Q: A phenylalanine on a loop of the target offers its aromatic ring to a binder, near a helical stretch of mixed polar and nonpolar side chains. The target is a DUF3173 domain-containing protein from Lactobacillales: MLNHIILNRIVVCIFLWNTKGTDSMYKQIITKQDLMKLGYSDYQSKEIIRQSRIYMIELGNEFYDNRKITAIPLHAIEKVLGFEPQIQEAK

The starting binder is a nanobody, numbered sequentially along its chain: EVQLQASGGGLVQAGGSLRLSCAASGSIYDILYTAWYRQSPGKERELVAKSFGNGRSYADSVKGRFTISNDAAKNTVDLQMNSLKPEDTAVYYCNARVLSSSGYSRGVENVWGQGTQVTVSS

Folding the sequences together gives this model.
């Protein structure tokens, strides 16, 4: 039961990514500048990115074990912030 | 350890006002996100208001009536509720994502306060 609920959430996230990929206007990769546009300070934005990289490493994605990586997937940002920021893609 | 304490609930007549307060305590470097949720009997918990950076967002059912605000000096997040309706009756919960010290390094904690009952009589 619990594994099914978790899997359903993952499937919904993948589905939403695919659907938004065809008609999405929201950024799926978040940078420090994006967080500052939401109103976070430079310090807060750097710390959010650092915590998001740690989360990605905990999930097994060793790519993020690199302090120079500053562009973070939306789902990791959401995990850290507790909400999904909706930041428009520039056209 | 970070703790949140919600207060300010009570009984009020329709059309009245209440101010809820959520106080954070513990070793806090920063608060990255705060939110107020509410839950009525037989319904799922719903987001009422959130505050993040300079941003504020509200559920459609409370826009124009509720205002979320911060007091950094007191480490509180308040919810001012005006023009209250019977359908606003619920237990209100505050939630925060807090940057705190936890042992060896900084981390983000997801913290919930205890509920405070708001009852709006017609």
């Amino acid at each position: 039961m619990l594994n099914h609920i978790i899997l359903n959430r993952i499937v919904v996230c993948i589905f939403l990514w695919n659907t938004k990929g065809t008609d999405s206007m929201y950024k799926q990769i978040i940078t420090k500048q994006d967080l500052m546009k939401l109103g976070y300070s430079d310090y807060q934005s750097k710390e959010i990115i650092r915590q998001s990289r740690i989360y990605m490493i905990e999930l097994g994605n060793e790519f993020y074990d690199n302090r120079k990586i500053t562009a973070i997937p939306l789902h990791a940002i959401e995990k850290v912030l507790g909400f999904e920021p909706q930041i428009q893609e520039a056209k | 350890e970070v703790q949140l304490q919600a207060s300010g609930g009570g009984l009020v007549q329709a059309g009245g006002s209440l101010r809820l307060s959520c106080a954070a305590s513990g070793s806090i470097y920063d608060i990255l996100y705060t939110a107020w949720y509410r839950q009525s009997p037989g319904k799922e918990r719903e987001l009422v208001a959130k505050s993040f950076g300079n941003g504020r967002s509200y559920a459609d059912s409370v826009k124009g009536r509720f205002t979320i605000s911060n007091d950094a000096a007191k480490n509180t997040v308040d919810l001012q509720m005006n023009s209250l309706k019977p359908e606003d009756t619920a237990v209100y919960y505050c939630n925060a994502r807090v940057l705190s010290s936890s042992g060896y390094s900084r981390g983000v904690e997801n913290v919930w306060g205890q509920g405070t009952q708001v009852t709006v009589s017609s």

How do they meet?

A: The structures and binding effects described here are all computed, not measured. The binder's Tyr33 and Phe52 lie against that ring, the target's Phe83. Leu32 in CDR1 touches the target's Gln44 and Ile48 and hydrogen-bonds through its backbone to Tyr40. CDR2 follows the target's Leu38 and Gly39, while CDR3 reaches Tyr43, Glu47, Gln51 and Lys79 to Gly82.

Q: What happens to predicted affinity when glycine 53 to arginine is introduced into the binder?

A: It falls sharply. Gly53 in CDR2 just grazes the target's Leu38, Gly39 and Tyr40, and with arginine there the complex cannot be placed reliably. Glycine has no side chain and allows unusual backbone angles, so arginine may be too bulky or may distort the loop.

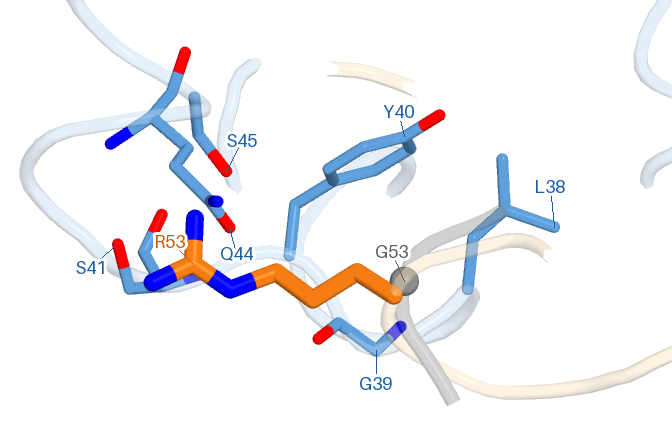
Glycine 53 to arginine, overlaid on the earlier pose near Leu38, Gly39 and Tyr40, with the old residue gray, the new one orange and the target blue. In every panel, a dashed line is a polar contact in that particular model; the text counts only contacts that most of the models share.

Q: True or false: phenylalanine 52 to leucine with glycine 53 to tryptophan would boost affinity.

A: False; predicted affinity drops steeply, and no dependable pose emerges. The pair removes a ring from beside the target's Phe83 and adds a large one at position 53. Either could be responsible.

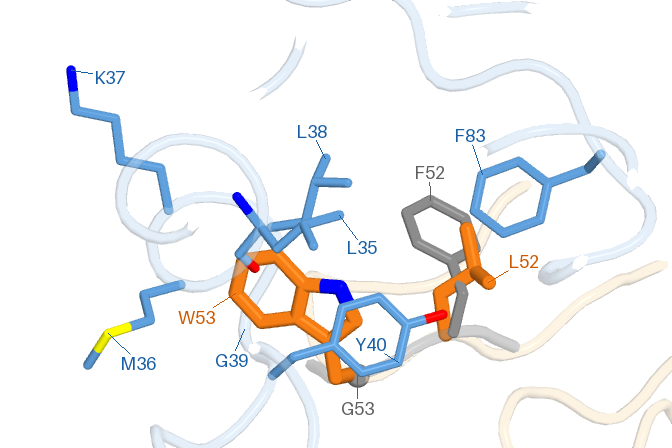
Phenylalanine 52 to leucine and glycine 53 to tryptophan, overlaid on the earlier pose near the target's Leu38, Tyr40 and Phe83.

Q: Would the arginine 97 to leucine candidate bind less well than the running best?

A: Yes, far less well in the prediction. Arg97 in CDR3 hydrogen-bonds to the backbone of the target's Lys79 and rests against Leu81 and Gly82. Leucine's side chain cannot donate that bond, which may explain why the candidate finds no settled position.

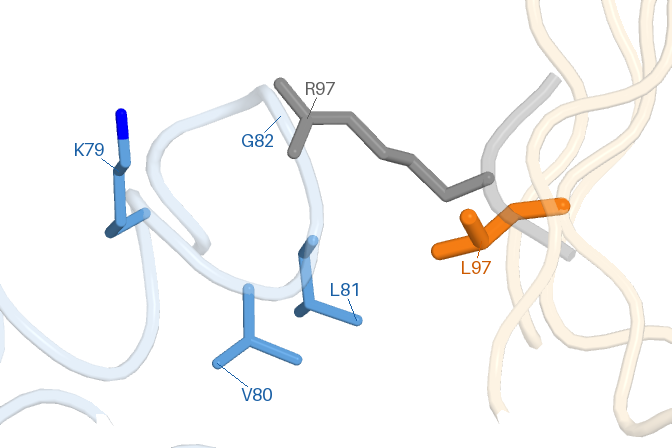
Arginine 97 to leucine beside the target's Lys79, Leu81 and Gly82.

Q: With aspartate 30 to tyrosine and glycine 55 to alanine, is the binder tighter or looser?

A: Much looser, as modelled. Asp30 in CDR1 hydrogen-bonds to the target's Gln44, and Gly55 in CDR2 only brushes Leu38. Both replacements add bulk, but the resulting pose is too uncertain to show which matters.

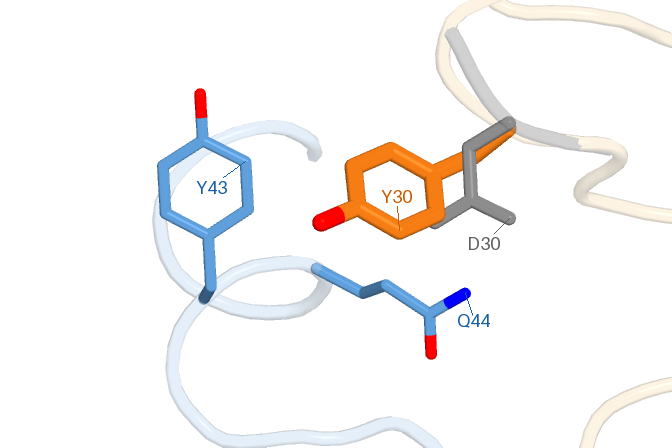
Aspartate 30 to tyrosine beside the target's Tyr43 and Gln44.

Q: True or false: aspartate 30 to serine would favor binding.

A: True, by prediction, and this candidate becomes the running best. Serine keeps the hydrogen bond to the target's Gln44 with a smaller, neutral side chain, and the binder's Arg106 gains a salt bridge with the target's Glu47. Removing a negative charge near that acidic helix position plausibly helps.

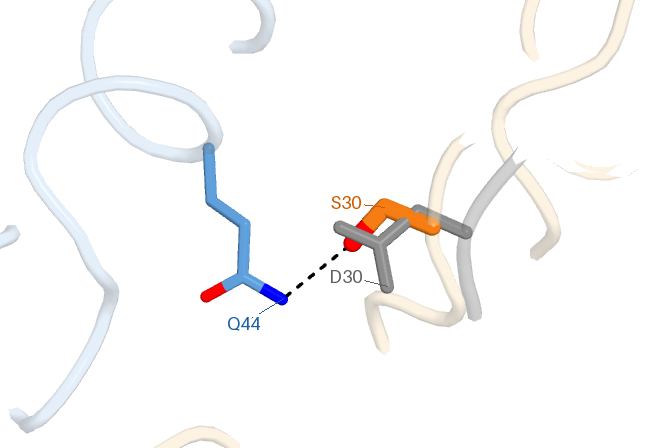
Aspartate 30 to serine beside the target's Gln44.

Q: What do phenylalanine 52 to tyrosine and glycine 53 to aspartate together do to affinity?

A: Predicted affinity plunges, with no trustworthy arrangement of the complex. Tyrosine preserves the ring that meets the target's Phe83 but adds a hydroxyl, while aspartate brings charge close to the Leu38 to Tyr40 stretch. Their effects cannot be separated.

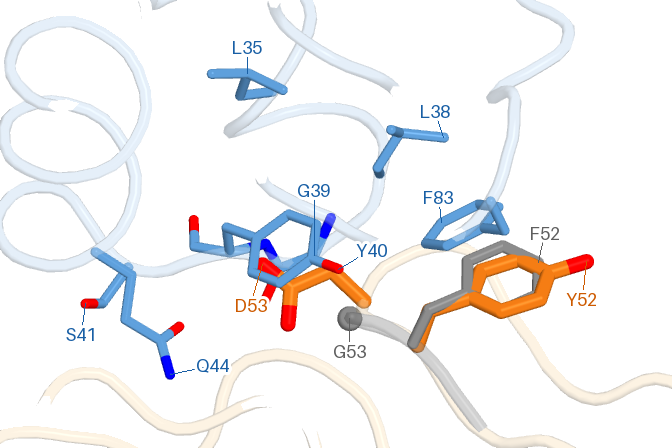
Phenylalanine 52 to tyrosine and glycine 53 to aspartate, overlaid on the earlier pose near the target's Gly39, Tyr40 and Phe83.

Q: True or false: glycine 107 to leucine would raise affinity.

A: False; computed affinity goes down. Like glycine, leucine at this CDR3 position hardly reaches the target's Gln51. The binder's Val108 gains contact with the target's Val80, but Leu99 loses Tyr43, suggesting that the loop shifts at a net cost.

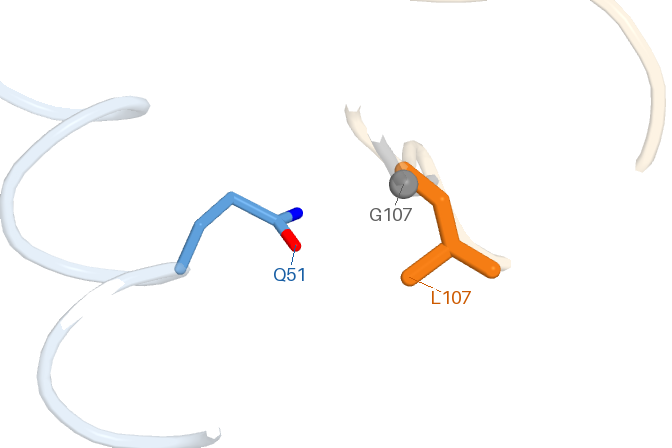
Glycine 107 to leucine beside the target's Gln51.

Q: Would leucine 99 to tyrosine with arginine 106 to leucine bind less well than the running best?

A: Yes, predicted binding is far weaker. In CDR3, Leu99 lies against the target's Tyr43 and Glu47, while Arg106 pairs with Glu47, despite the nearby positive Arg50, and bonds through its backbone to Gln51. The candidate has no credible pose; the lost charge, the larger ring or both could be the cause.

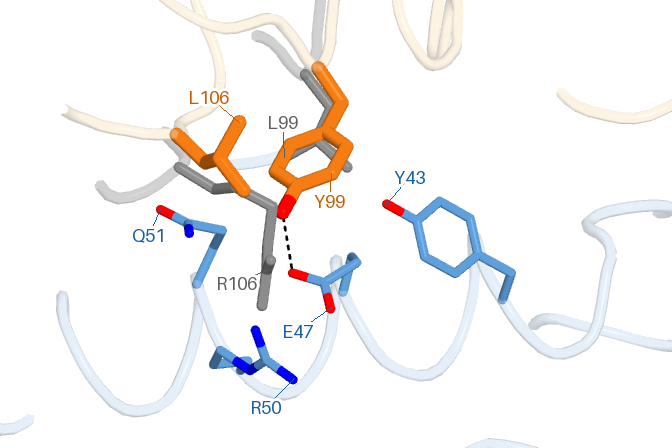
Leucine 99 to tyrosine and arginine 106 to leucine beside the target's Tyr43, Glu47, Arg50 and Gln51.

Q: Is the tyrosine 33 to leucine candidate a tighter or a looser binder?

A: Looser, in the prediction. Leucine still touches the target's Phe83, but CDR1 rearranges its contacts. The binder's Tyr29 and Ile31 gain backbone hydrogen bonds to the target's Gln44, and Leu32 trades side-chain contact with Gln44 for Tyr40. Ser30 loses its bond to Gln44, and Leu99 leaves Tyr43. The losses apparently outweigh the gains.

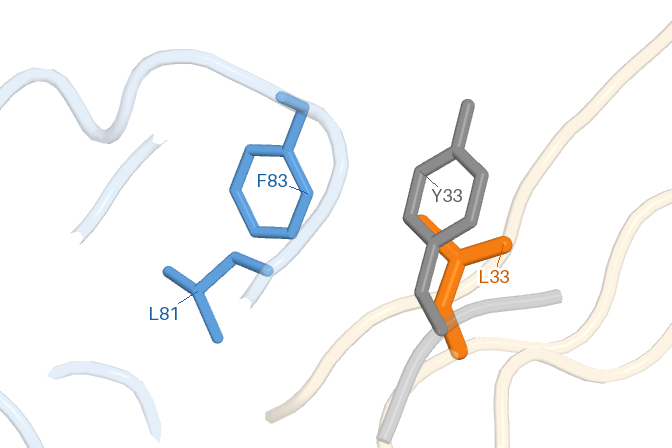
Tyrosine 33 to leucine beside the target's Leu81 and Phe83.

Q: True or false: phenylalanine 52 to methionine with glycine 53 to tryptophan would favor binding.

A: False; the pair is predicted to disfavor it strongly, leaving the pose unresolved. Flexible methionine could in principle fit against the target's Phe83, but it cannot be judged while tryptophan occupies position 53.

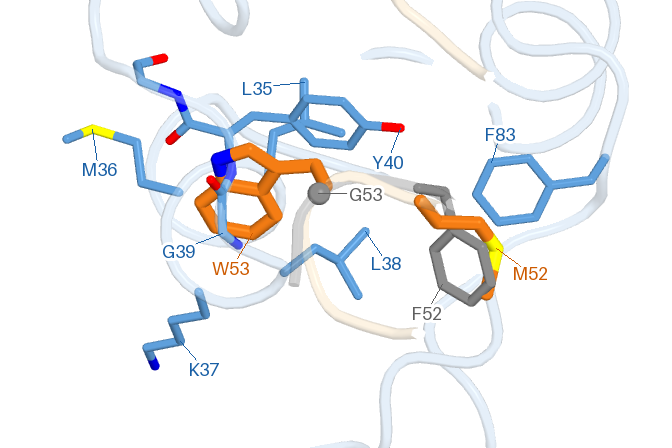
Phenylalanine 52 to methionine and glycine 53 to tryptophan, overlaid on the earlier pose near the target's Leu38, Tyr40 and Phe83.

Q: What happens to affinity with tyrosine 29 to leucine and glycine 55 to arginine?

A: Predicted affinity rises, and both replacements join the running best. Position 29 in CDR1 only skims the target's Tyr43, before and after. Arg55 reaches where glycine could not, lying along the target's Leu38 and hydrogen-bonding to the backbone of Lys37. The binder's Ile31 also gains a backbone bond to Gln44. Arginine's contacts offer a plausible explanation, but neither replacement is tested alone.

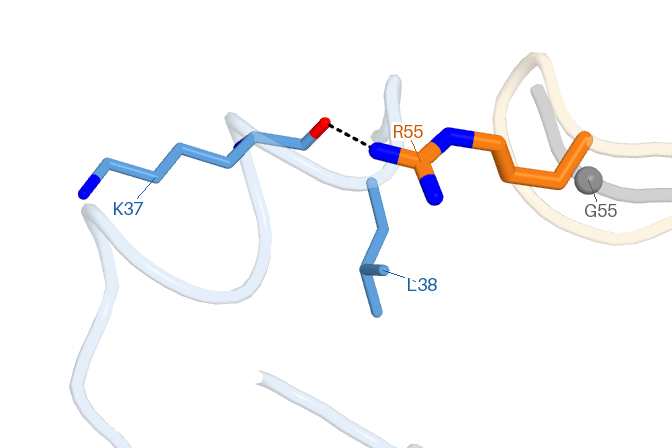
Glycine 55 to arginine beside the target's Lys37 and Leu38.

Q: True or false: tyrosine 33 to valine would boost affinity.

A: True, modelled affinity goes up, making this the running best. Valine touches the target's Leu81 as well as Phe83. The binder's Lys50 now meets Phe83 too, and Val108 reaches Val80. Since leucine here fares worse than tyrosine, shrinking the side chain is not enough; valine's short, branched shape may let the surfaces close together.

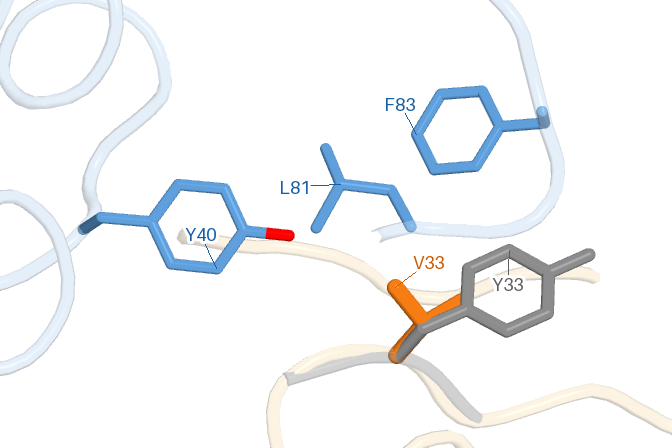
Tyrosine 33 to valine beside the target's Tyr40, Leu81 and Phe83.

Q: Would serine 30 to tryptophan with arginine 106 to asparagine bind less well than the running best?

A: Yes, it is expected to bind much less well. Trp30 spreads over the target's Tyr43, Gln44 and Glu47 but gives up serine's hydrogen bond. Asn106 keeps the backbone bond to Gln51 and replaces the Glu47 salt bridge with a hydrogen bond. The binder's Leu99 also loses Tyr43, and Val108 loses Val80. The ring's added contact seems not to repay these losses, though neither replacement can be singled out.

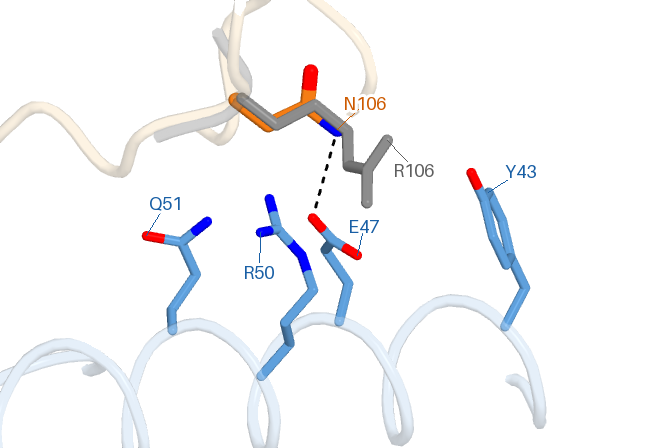
Arginine 106 to asparagine beside the target's Tyr43, Glu47, Arg50 and Gln51.

Q: Relative to the running best, is the glycine 53 to tyrosine candidate tighter or looser?

A: Far looser by prediction, with no convincing placement on the target. Tyrosine and arginine differ chemically, yet each is damaging alone here. That suggests too little room against the target's Leu38 to Tyr40, or a need for glycine's backbone freedom.

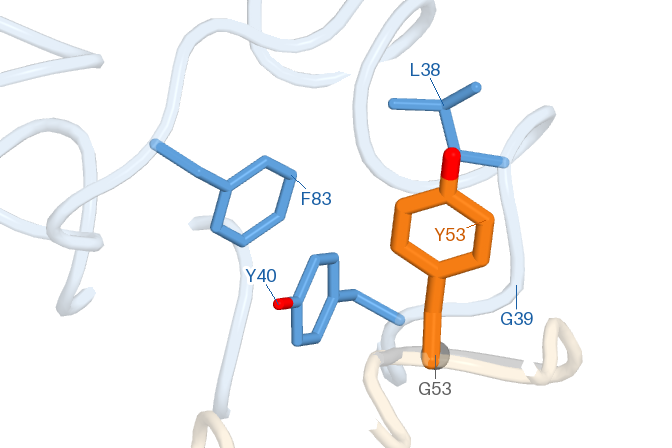
Glycine 53 to tyrosine beside the target's Leu38, Gly39 and Tyr40.

Q: True or false: asparagine 54 to serine with arginine 97 to aspartate would favor binding.

A: False; computed binding weakens greatly and the pose becomes unreliable. Asn54 in CDR2 touches the target's Gly39 and forms a backbone-to-backbone bond with Leu38, which serine could in principle keep. Aspartate, like leucine, cannot supply Arg97's bond to the target's Lys79 backbone. That makes it a likely contributor, though serine's share is unknown.

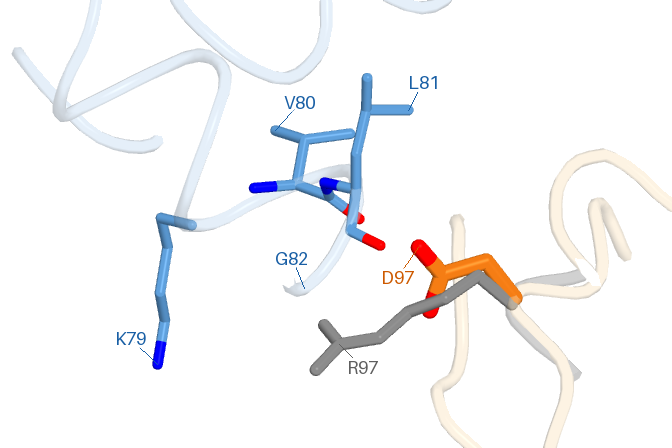
Arginine 97 to aspartate, overlaid on the earlier pose near the target's Lys79, Leu81 and Gly82.

Q: What happens to affinity when phenylalanine 52 to glutamate is introduced?

A: It is predicted to fall. Glutamate still touches the target's Phe83. The binder's Gly53 gains a backbone bond to Tyr40, and Asn54 gains bonds to the Lys37 and Leu38 backbones. However, Val33 loses Leu81, Lys50 loses Phe83, and Arg55 loses its bond to Lys37. A carboxylate probably suits this nonpolar patch less well than a ring does.

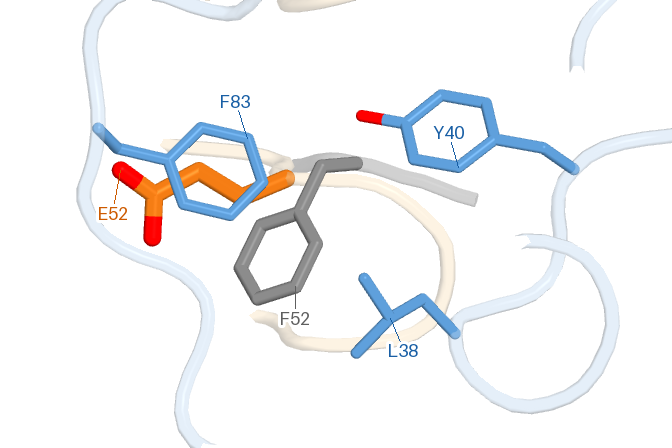
Phenylalanine 52 to glutamate beside the target's Leu38, Tyr40 and Phe83.

Q: Which design comes out best overall?

A: The one combining tyrosine 29 to leucine, aspartate 30 to serine, tyrosine 33 to valine and glycine 55 to arginine. It is predicted to bind far better than the start, with a confidently modelled interface. Its sequence is: EVQLQASGGGLVQAGGSLRLSCAASGSILSILVTAWYRQSPGKERELVAKSFGNRRSYADSVKGRFTISNDAAKNTVDLQMNSLKPEDTAVYYCNARVLSSSGYSRGVENVWGQGTQVTVSS

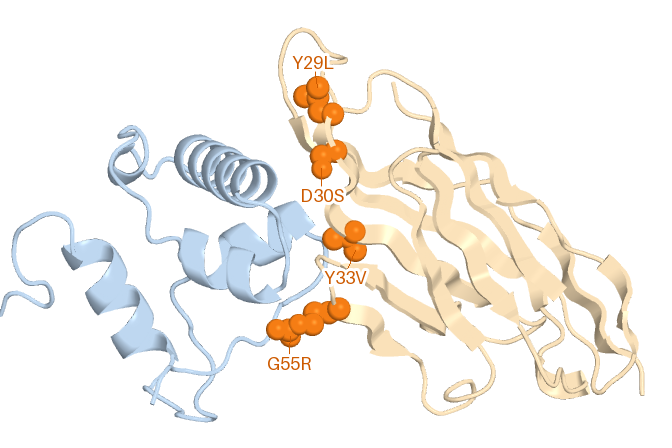
The whole final complex, with the target pale blue, the binder pale orange and the side chains that differ from the start as orange spheres.

Q: What does this target want from a binder?

A: The predictions favor close nonpolar contact around the target's Leu81 and Phe83, supplied by a compact valine at binder position 33 and phenylalanine at 52. They favor a small, neutral hydrogen-bonding residue at 30 for the target's Gln44, and arginine at 97 for the Lys79 backbone.

Less directly, they support Arg55 reaching the target's Lys37 backbone and Leu38, Arg106 pairing with Glu47, and Leu99 lying against Tyr43. The binder's Leu32 and Asn54 add backbone bonds to the target's Tyr40 and Leu38, though their importance is never isolated.

They argue against replacing the binder's Gly53 or Arg97, against leucine at 33 or 107, and against glutamate at 52. Large rings at 30 are also suspect, although they appear only in paired replacements.